User: A phenylalanine sits on a strand near the start of my target, the addiction module toxin RelE from unclassified Acidobacteriota. How does a nanobody meet the surface around it?

Target: MYIGKFTPKAVEDIKGLPKNTRKALKKEFEKTILNNPAGCSDELTEPLAGFRSFHFRDYRVVYRIYEDLNAIAVVGVGKKTNDPTSDVYKRLERLATSGKLADTVLKTLRLFPSP

Starting nanobody: QVQLQESGGGLVQAGGSLRVSCAASGRTSDVDVMAWFRQAPGKEREFLAAMSDNGQPYYGDSVRGRFTISRDYAKNSVDLQLDGLRPEDTAVYYCAAADWWGLTALADFFDYWGQGTQVTVSS

Predicted structure:
Amino acid sequence: MYIGKFTPKAVEDIKGLPKNTRKALKKEFEKTILNNPAGCSDELTEPLAGFRSFHFRDYRVVYRIYEDLNAIAVVGVGKKTNDPTSDVYKRLERLATSGKLADTVLKTLRLFPSP
Amino acid sequence: QVQLQESGGGLVQAGGSLRVSCAASGRTSDVDVMAWFRQAPGKEREFLAAMSDNGQPYYGDSVRGRFTISRDYAKNSVDLQLDGLRPEDTAVYYCAAADWWGLTALADFFDYWGQGTQVTVSS
């Protein structure tokens, strides 16, 4: 079973969900995603290559798997929409292109020891 | 509304141990995670440990291996066992809670806070 770690924006996304949706997503996350994160989700392509997307109702849970840490880093939860300012993938693509996504993940995972 | 009450702080010699406890009351059905933070004078609050309602613990890097978070179901509390204490561990220790099921080190995402309990480690 994997450990789930969440970026600040992913936490904001989840806290913004309706309460019943958030509770249902918690159950699905613990039952399905943490047990088989690669088998339950789709791989994403550039600029989000290396991340995966799990479909939950109208929402997408976007994360990256770190096998060496037995962890996943959840970077966003949101809907796929036709409006690029509200679409979860477009938001994450903007962060990836600017380098901010990688920085946020590193801080969340604490994977990079200083020499 | 959720109320948090810390207890168990005090003065201890370096190398010693102390157990701090956090009891939650009020609308506790809204609490999915409880956590411990600390704040030394002139520093930002530092995440120490968290425990979700499924019993999985999570630790900050500075305290891993020395501090142990646990749940006391008889007292309805979440406790932090502080072992191997050093003068640098001197701080106010805060309990926090949220209706957020994920584990996070970010203080801004916790909805409820206790008043804190002082832990002082003498050399």

Expert: That residue, Phe6, forms a hydrophobic patch with the target's Ile14, Leu25 and Phe29, bordered by lysines and an arginine. The nanobody, numbered sequentially rather than by an antibody scheme, covers it with Trp101 of CDR3. All structures and outcomes here come from a model's assessment of the interface, not from measurement. Each variant is compared with the reference, the best design so far.

User: What does D30S/Y58R do to the nanobody?

Expert: It underperforms in silico. In CDR1, Asp30 forms a salt bridge with target Lys19, while Tyr58 in CDR2 rests against target Lys5. The variant has no reliable pose. Removing an acid and adding a base may both suit this positive surface poorly.

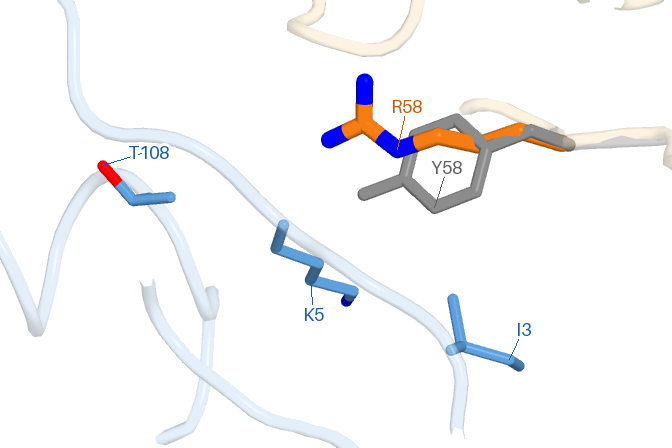
Y58R overlaid on the earlier pose near target Ile3, Lys5 and Thr108, with the old side chain gray, the new orange and target residues blue. These views use one predicted model apiece and draw its polar contacts as dashes; the text counts only contacts that most of the models share.

User: And W100Y/W101A in CDR3?

Expert: The pair is predicted to destabilize the complex. Trp100 lies against target Val11 and Lys15, and Trp101 spans Phe6, Ile14, Leu25, Lys26 and Phe29. The variant cannot be placed confidently. Alanine would leave that patch uncovered, though either mutation could contribute.

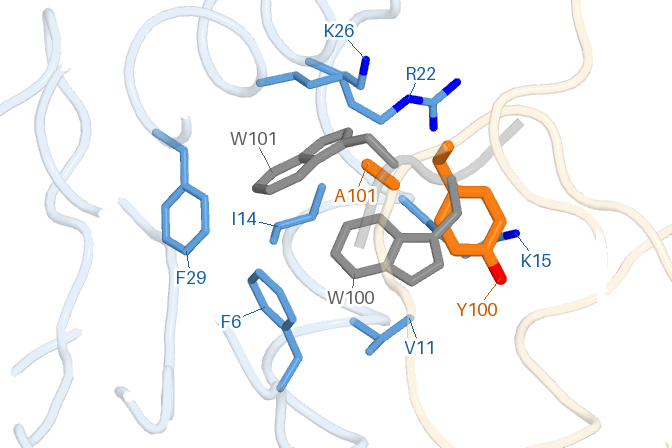
W100Y/W101A overlaid on the earlier pose near target Phe6, Val11, Lys15 and Phe29.

User: How about N54R/W100H?

Expert: It is expected to enhance affinity and becomes the reference. Asn54 in CDR2 has no consistent partner, whereas arginine reaches target Glu30 and forms a salt bridge. His100 gives up tryptophan's contact with target Val11, keeps Lys15 and adds Arg22. This comparison cannot divide the credit.

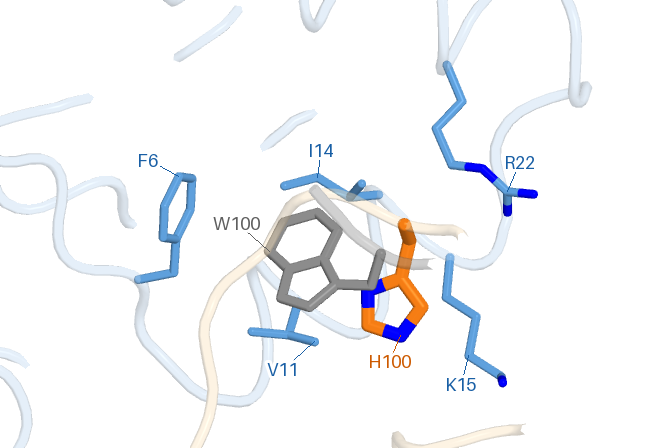
W100H beside target Val11, Lys15 and Arg22.

User: What happens with L103S?

Expert: The mutation is predicted to be damaging. Leu103 in CDR3 only grazes target Phe6 and Val11, yet serine leaves the pose uncertain. Such light contact hardly explains this; leucine may help shape the loop.

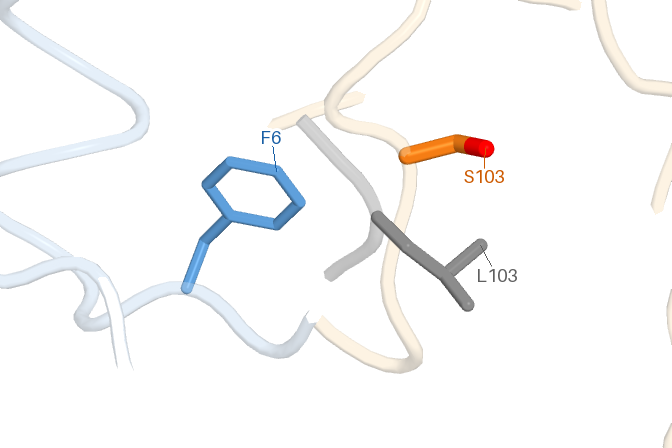
L103S beside target Phe6.

User: And W101F?

Expert: It outperforms the reference in silico and is carried forward. Phenylalanine touches the same target residues: Phe6, Ile14, Arg22, Leu25, Lys26 and Phe29. Tryptophan's hydrogen bond to the Arg22 backbone disappears, as does the salt bridge from binder Arg54. The smaller ring may simply fit well enough to outweigh both.

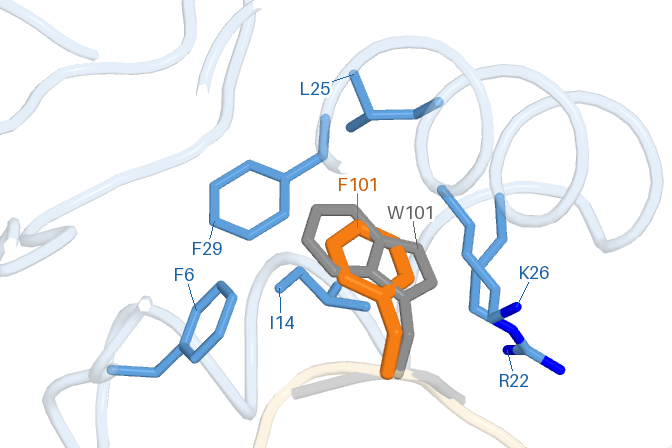
W101F among target Phe6, Ile14, Leu25 and Phe29.

User: What about D32E in CDR1?

Expert: This is expected to reduce affinity. Asp32 leans on target Lys26, and the longer glutamate adds a salt bridge to it. However, binder Asp99 loses its backbone hydrogen bond with target Arg22, and binder Phe109 leaves target Pro8. The new pairing may come at the cost of CDR3's seating.

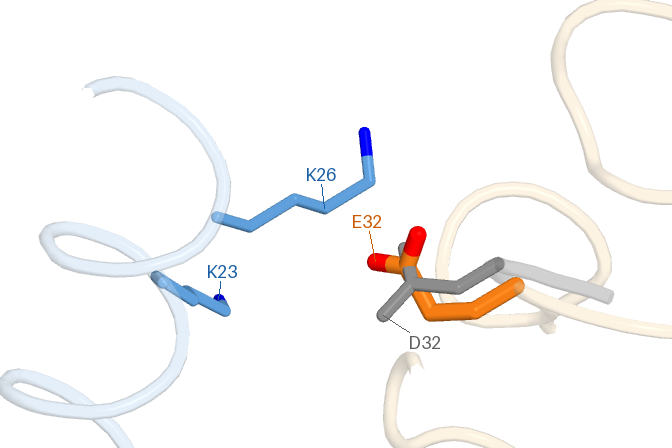
D32E near target Lys23 and Lys26.

User: How does R54S fare?

Expert: It underperforms in silico. Arg54 lies against target Met1 and Glu30, while serine holds no lasting contact. Framework Arg64 picks up target Pro115, apparently too little compensation. Arginine's reach seems useful even without its salt bridge.

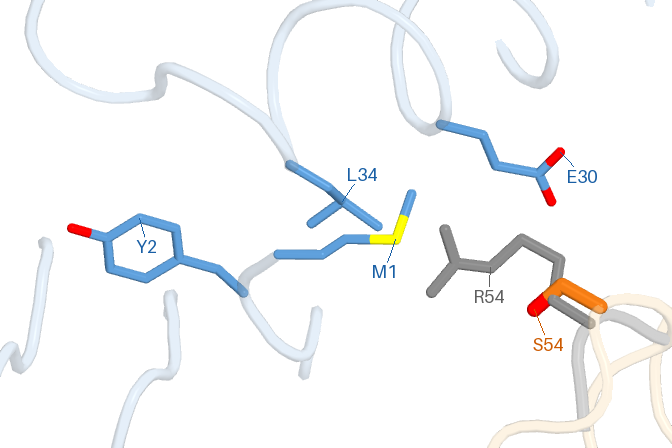
R54S near target Met1, Glu30 and Leu34.

User: And F109R in CDR3?

Expert: The prediction is a strongly destabilized complex. Phe109 covers target Pro8, Val11, Glu12 and Lys15, and arginine yields no dependable pose. Although Glu12 offers an opposite charge, this helix face probably prefers a broad nonpolar ring.

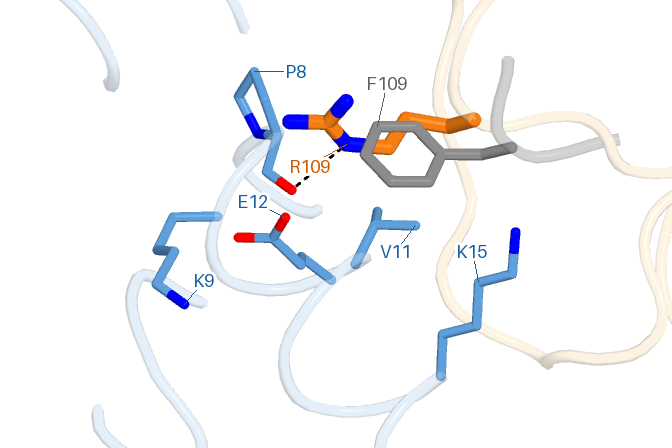
F109R beside target Pro8, Val11, Glu12 and Lys15.

User: What does F101G/L103R do?

Expert: It is predicted to be severely damaging. Phe101 fills the hydrophobic patch, and Leu103 now rests on target Phe6. The variant finds no convincing placement, plausibly because glycine empties the patch while arginine brings a charge beside it.

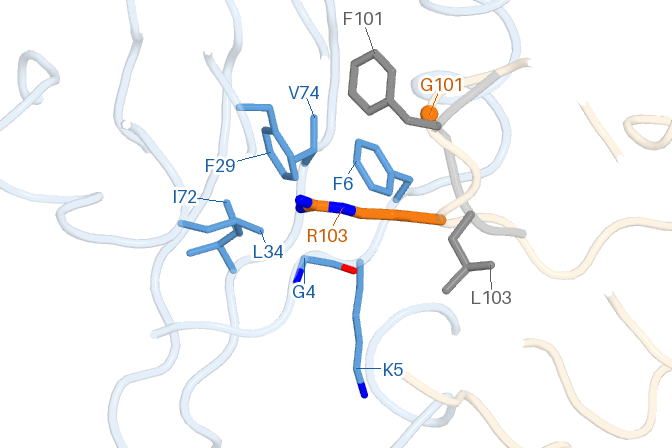
F101G/L103R overlaid on the earlier pose near target Phe6, Phe29 and Leu34.

User: And D53E/G102Y?

Expert: A large reduction in affinity is expected. Asp53 in CDR2 pairs with target Lys26, close to the like-charged Glu30. Gly102 in CDR3 skims target Phe6, Val11 and Ile14, where tyrosine may not fit. With the pose unresolved, neither mutation can be singled out.

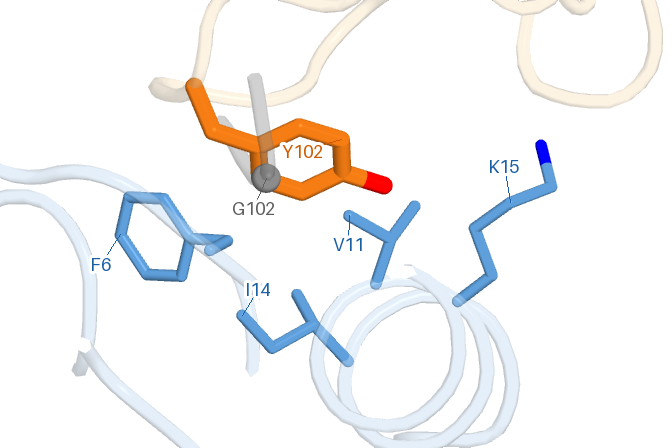
G102Y beside target Phe6, Val11, Ile14 and Lys15.

User: What about D111E?

Expert: It is predicted to destabilize the complex. Asp111 in CDR3 forms a salt bridge with target Lys15, but glutamate keeps no steady contact. The charge is unchanged, so the extra methylene probably misplaces it.

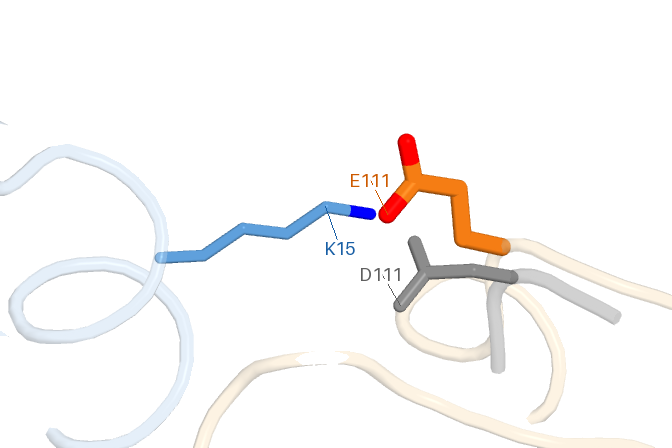
D111E near target Lys15.

User: How does F101L compare?

Expert: It underperforms badly in silico. Phenylalanine's contacts across the patch give way to an uncertain pose. Leucine is hydrophobic too, so the site seems to need a flat aromatic ring, as both tryptophan and phenylalanine provide.

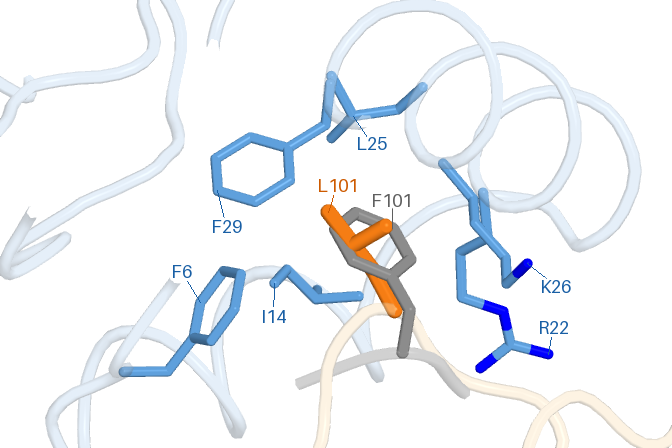
F101L among target Phe6, Ile14, Leu25 and Phe29.

User: And H100Y?

Expert: Tyrosine is expected to reduce affinity. It keeps histidine's contacts with target Lys15 and Arg22 and adds Val11 and Ile14, so touching more is not necessarily better. A compact ring may sit more comfortably here, which would also fit the earlier replacement of tryptophan.

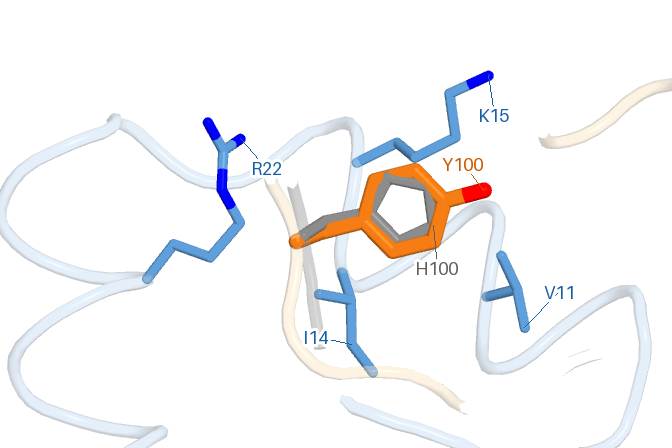
H100Y beside target Val11, Ile14, Lys15 and Arg22.

User: What does S52D do in CDR2?

Expert: It is predicted to be advantageous and joins the reference. Neither serine nor aspartate steadily touches the target, so contacts offer no explanation. Longer-range attraction to the basic surface or an effect on loop shape is possible.

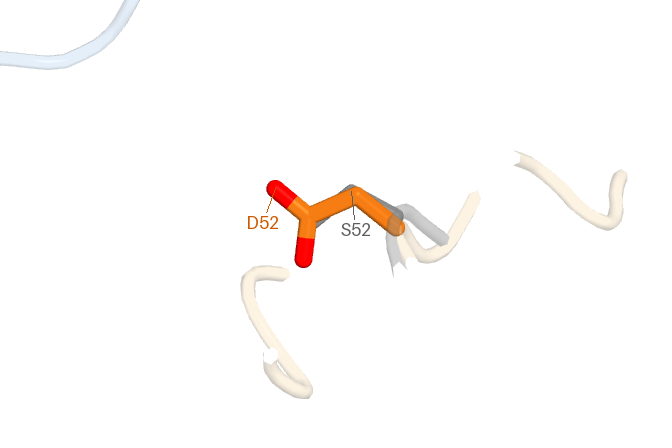
S52D, with no target residue close enough to draw.

User: And T104N/L106E in CDR3?

Expert: Together they are predicted to stabilize the complex, and both are kept. Thr104 sits against target Val11, whereas asparagine hydrogen-bonds to the Phe6 backbone. Glu106 retains little of leucine's contact with target Pro8. Binder Tyr58 leaves target Ile3, but binder Leu103 and Ala105 gain Phe112, and Arg64 gains Pro113. Engaging the target's tail may help, though neither mutation is tested alone.

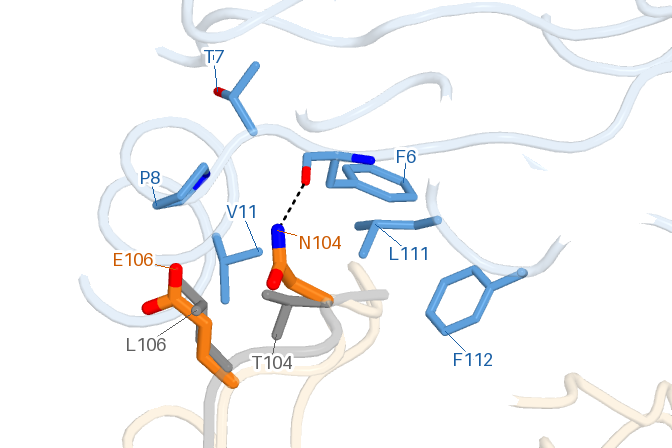
T104N/L106E near target Phe6, Pro8, Val11 and Phe112.

User: What about D53Y/F109A?

Expert: The pair is expected to reduce affinity sharply. Tyr53 lies against target Lys26 and Glu30 but forfeits aspartate's salt bridge. Ala109 merely brushes Val11, where phenylalanine covers target Pro8, Val11 and Glu12. Binder Asp30 also loses its bridge to target Lys23, and contacts with the tail rearrange. The missing ring is a likely contributor, given the F109R result.

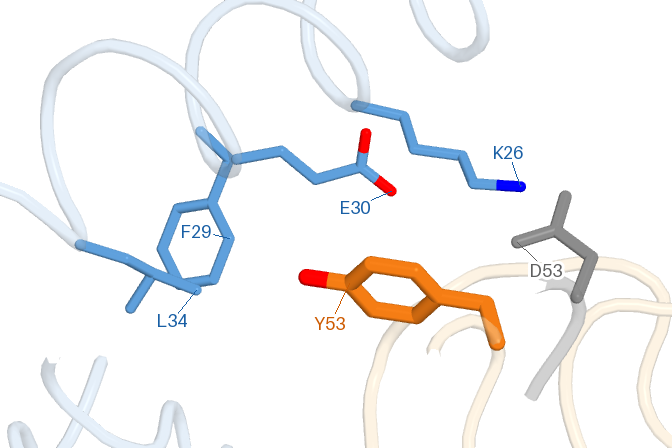
D53Y near target Lys26, Phe29 and Glu30.

User: Which design comes out best, and what does this target want?

Expert: The reference carrying S52D/N54R/W100H/W101F/T104N/L106E far outperforms the start in silico, with a confidently modelled interface.

Final nanobody: QVQLQESGGGLVQAGGSLRVSCAASGRTSDVDVMAWFRQAPGKEREFLAAMDDRGQPYYGDSVRGRFTISRDYAKNSVDLQLDGLRPEDTAVYYCAAADHFGLNAEADFFDYWGQGTQVTVSS

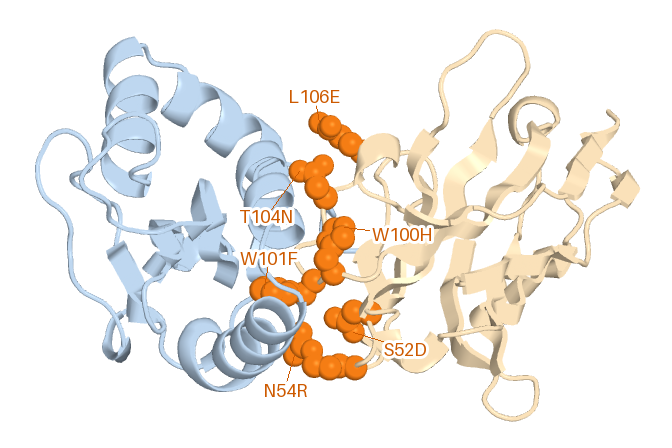
The final complex, with the target pale blue, the nanobody pale orange and side chains that differ from the start as orange spheres.

The predictions favor two aromatic anchors on the binder: phenylalanine at 101 in the patch around target Phe6, and at 109 over target Pro8 and Val11. They prefer histidine at 100, leucine at 103, a long arginine at 54 facing target Glu30, and aspartate at 52. Asn104 and Glu106 are favored as a pair, alongside contacts with target Phe112 and Pro113.

Around this core, binder aspartates meet the target's basic rim: Asp30 with Lys19 and Lys23, Asp53 with Lys26, Asp99 with Arg22, and Asp111 with Lys15. The predictions argue against lengthening Asp32 or Asp111, replacing either anchor with a nonaromatic residue and, less certainly, adding bulk at Gly102.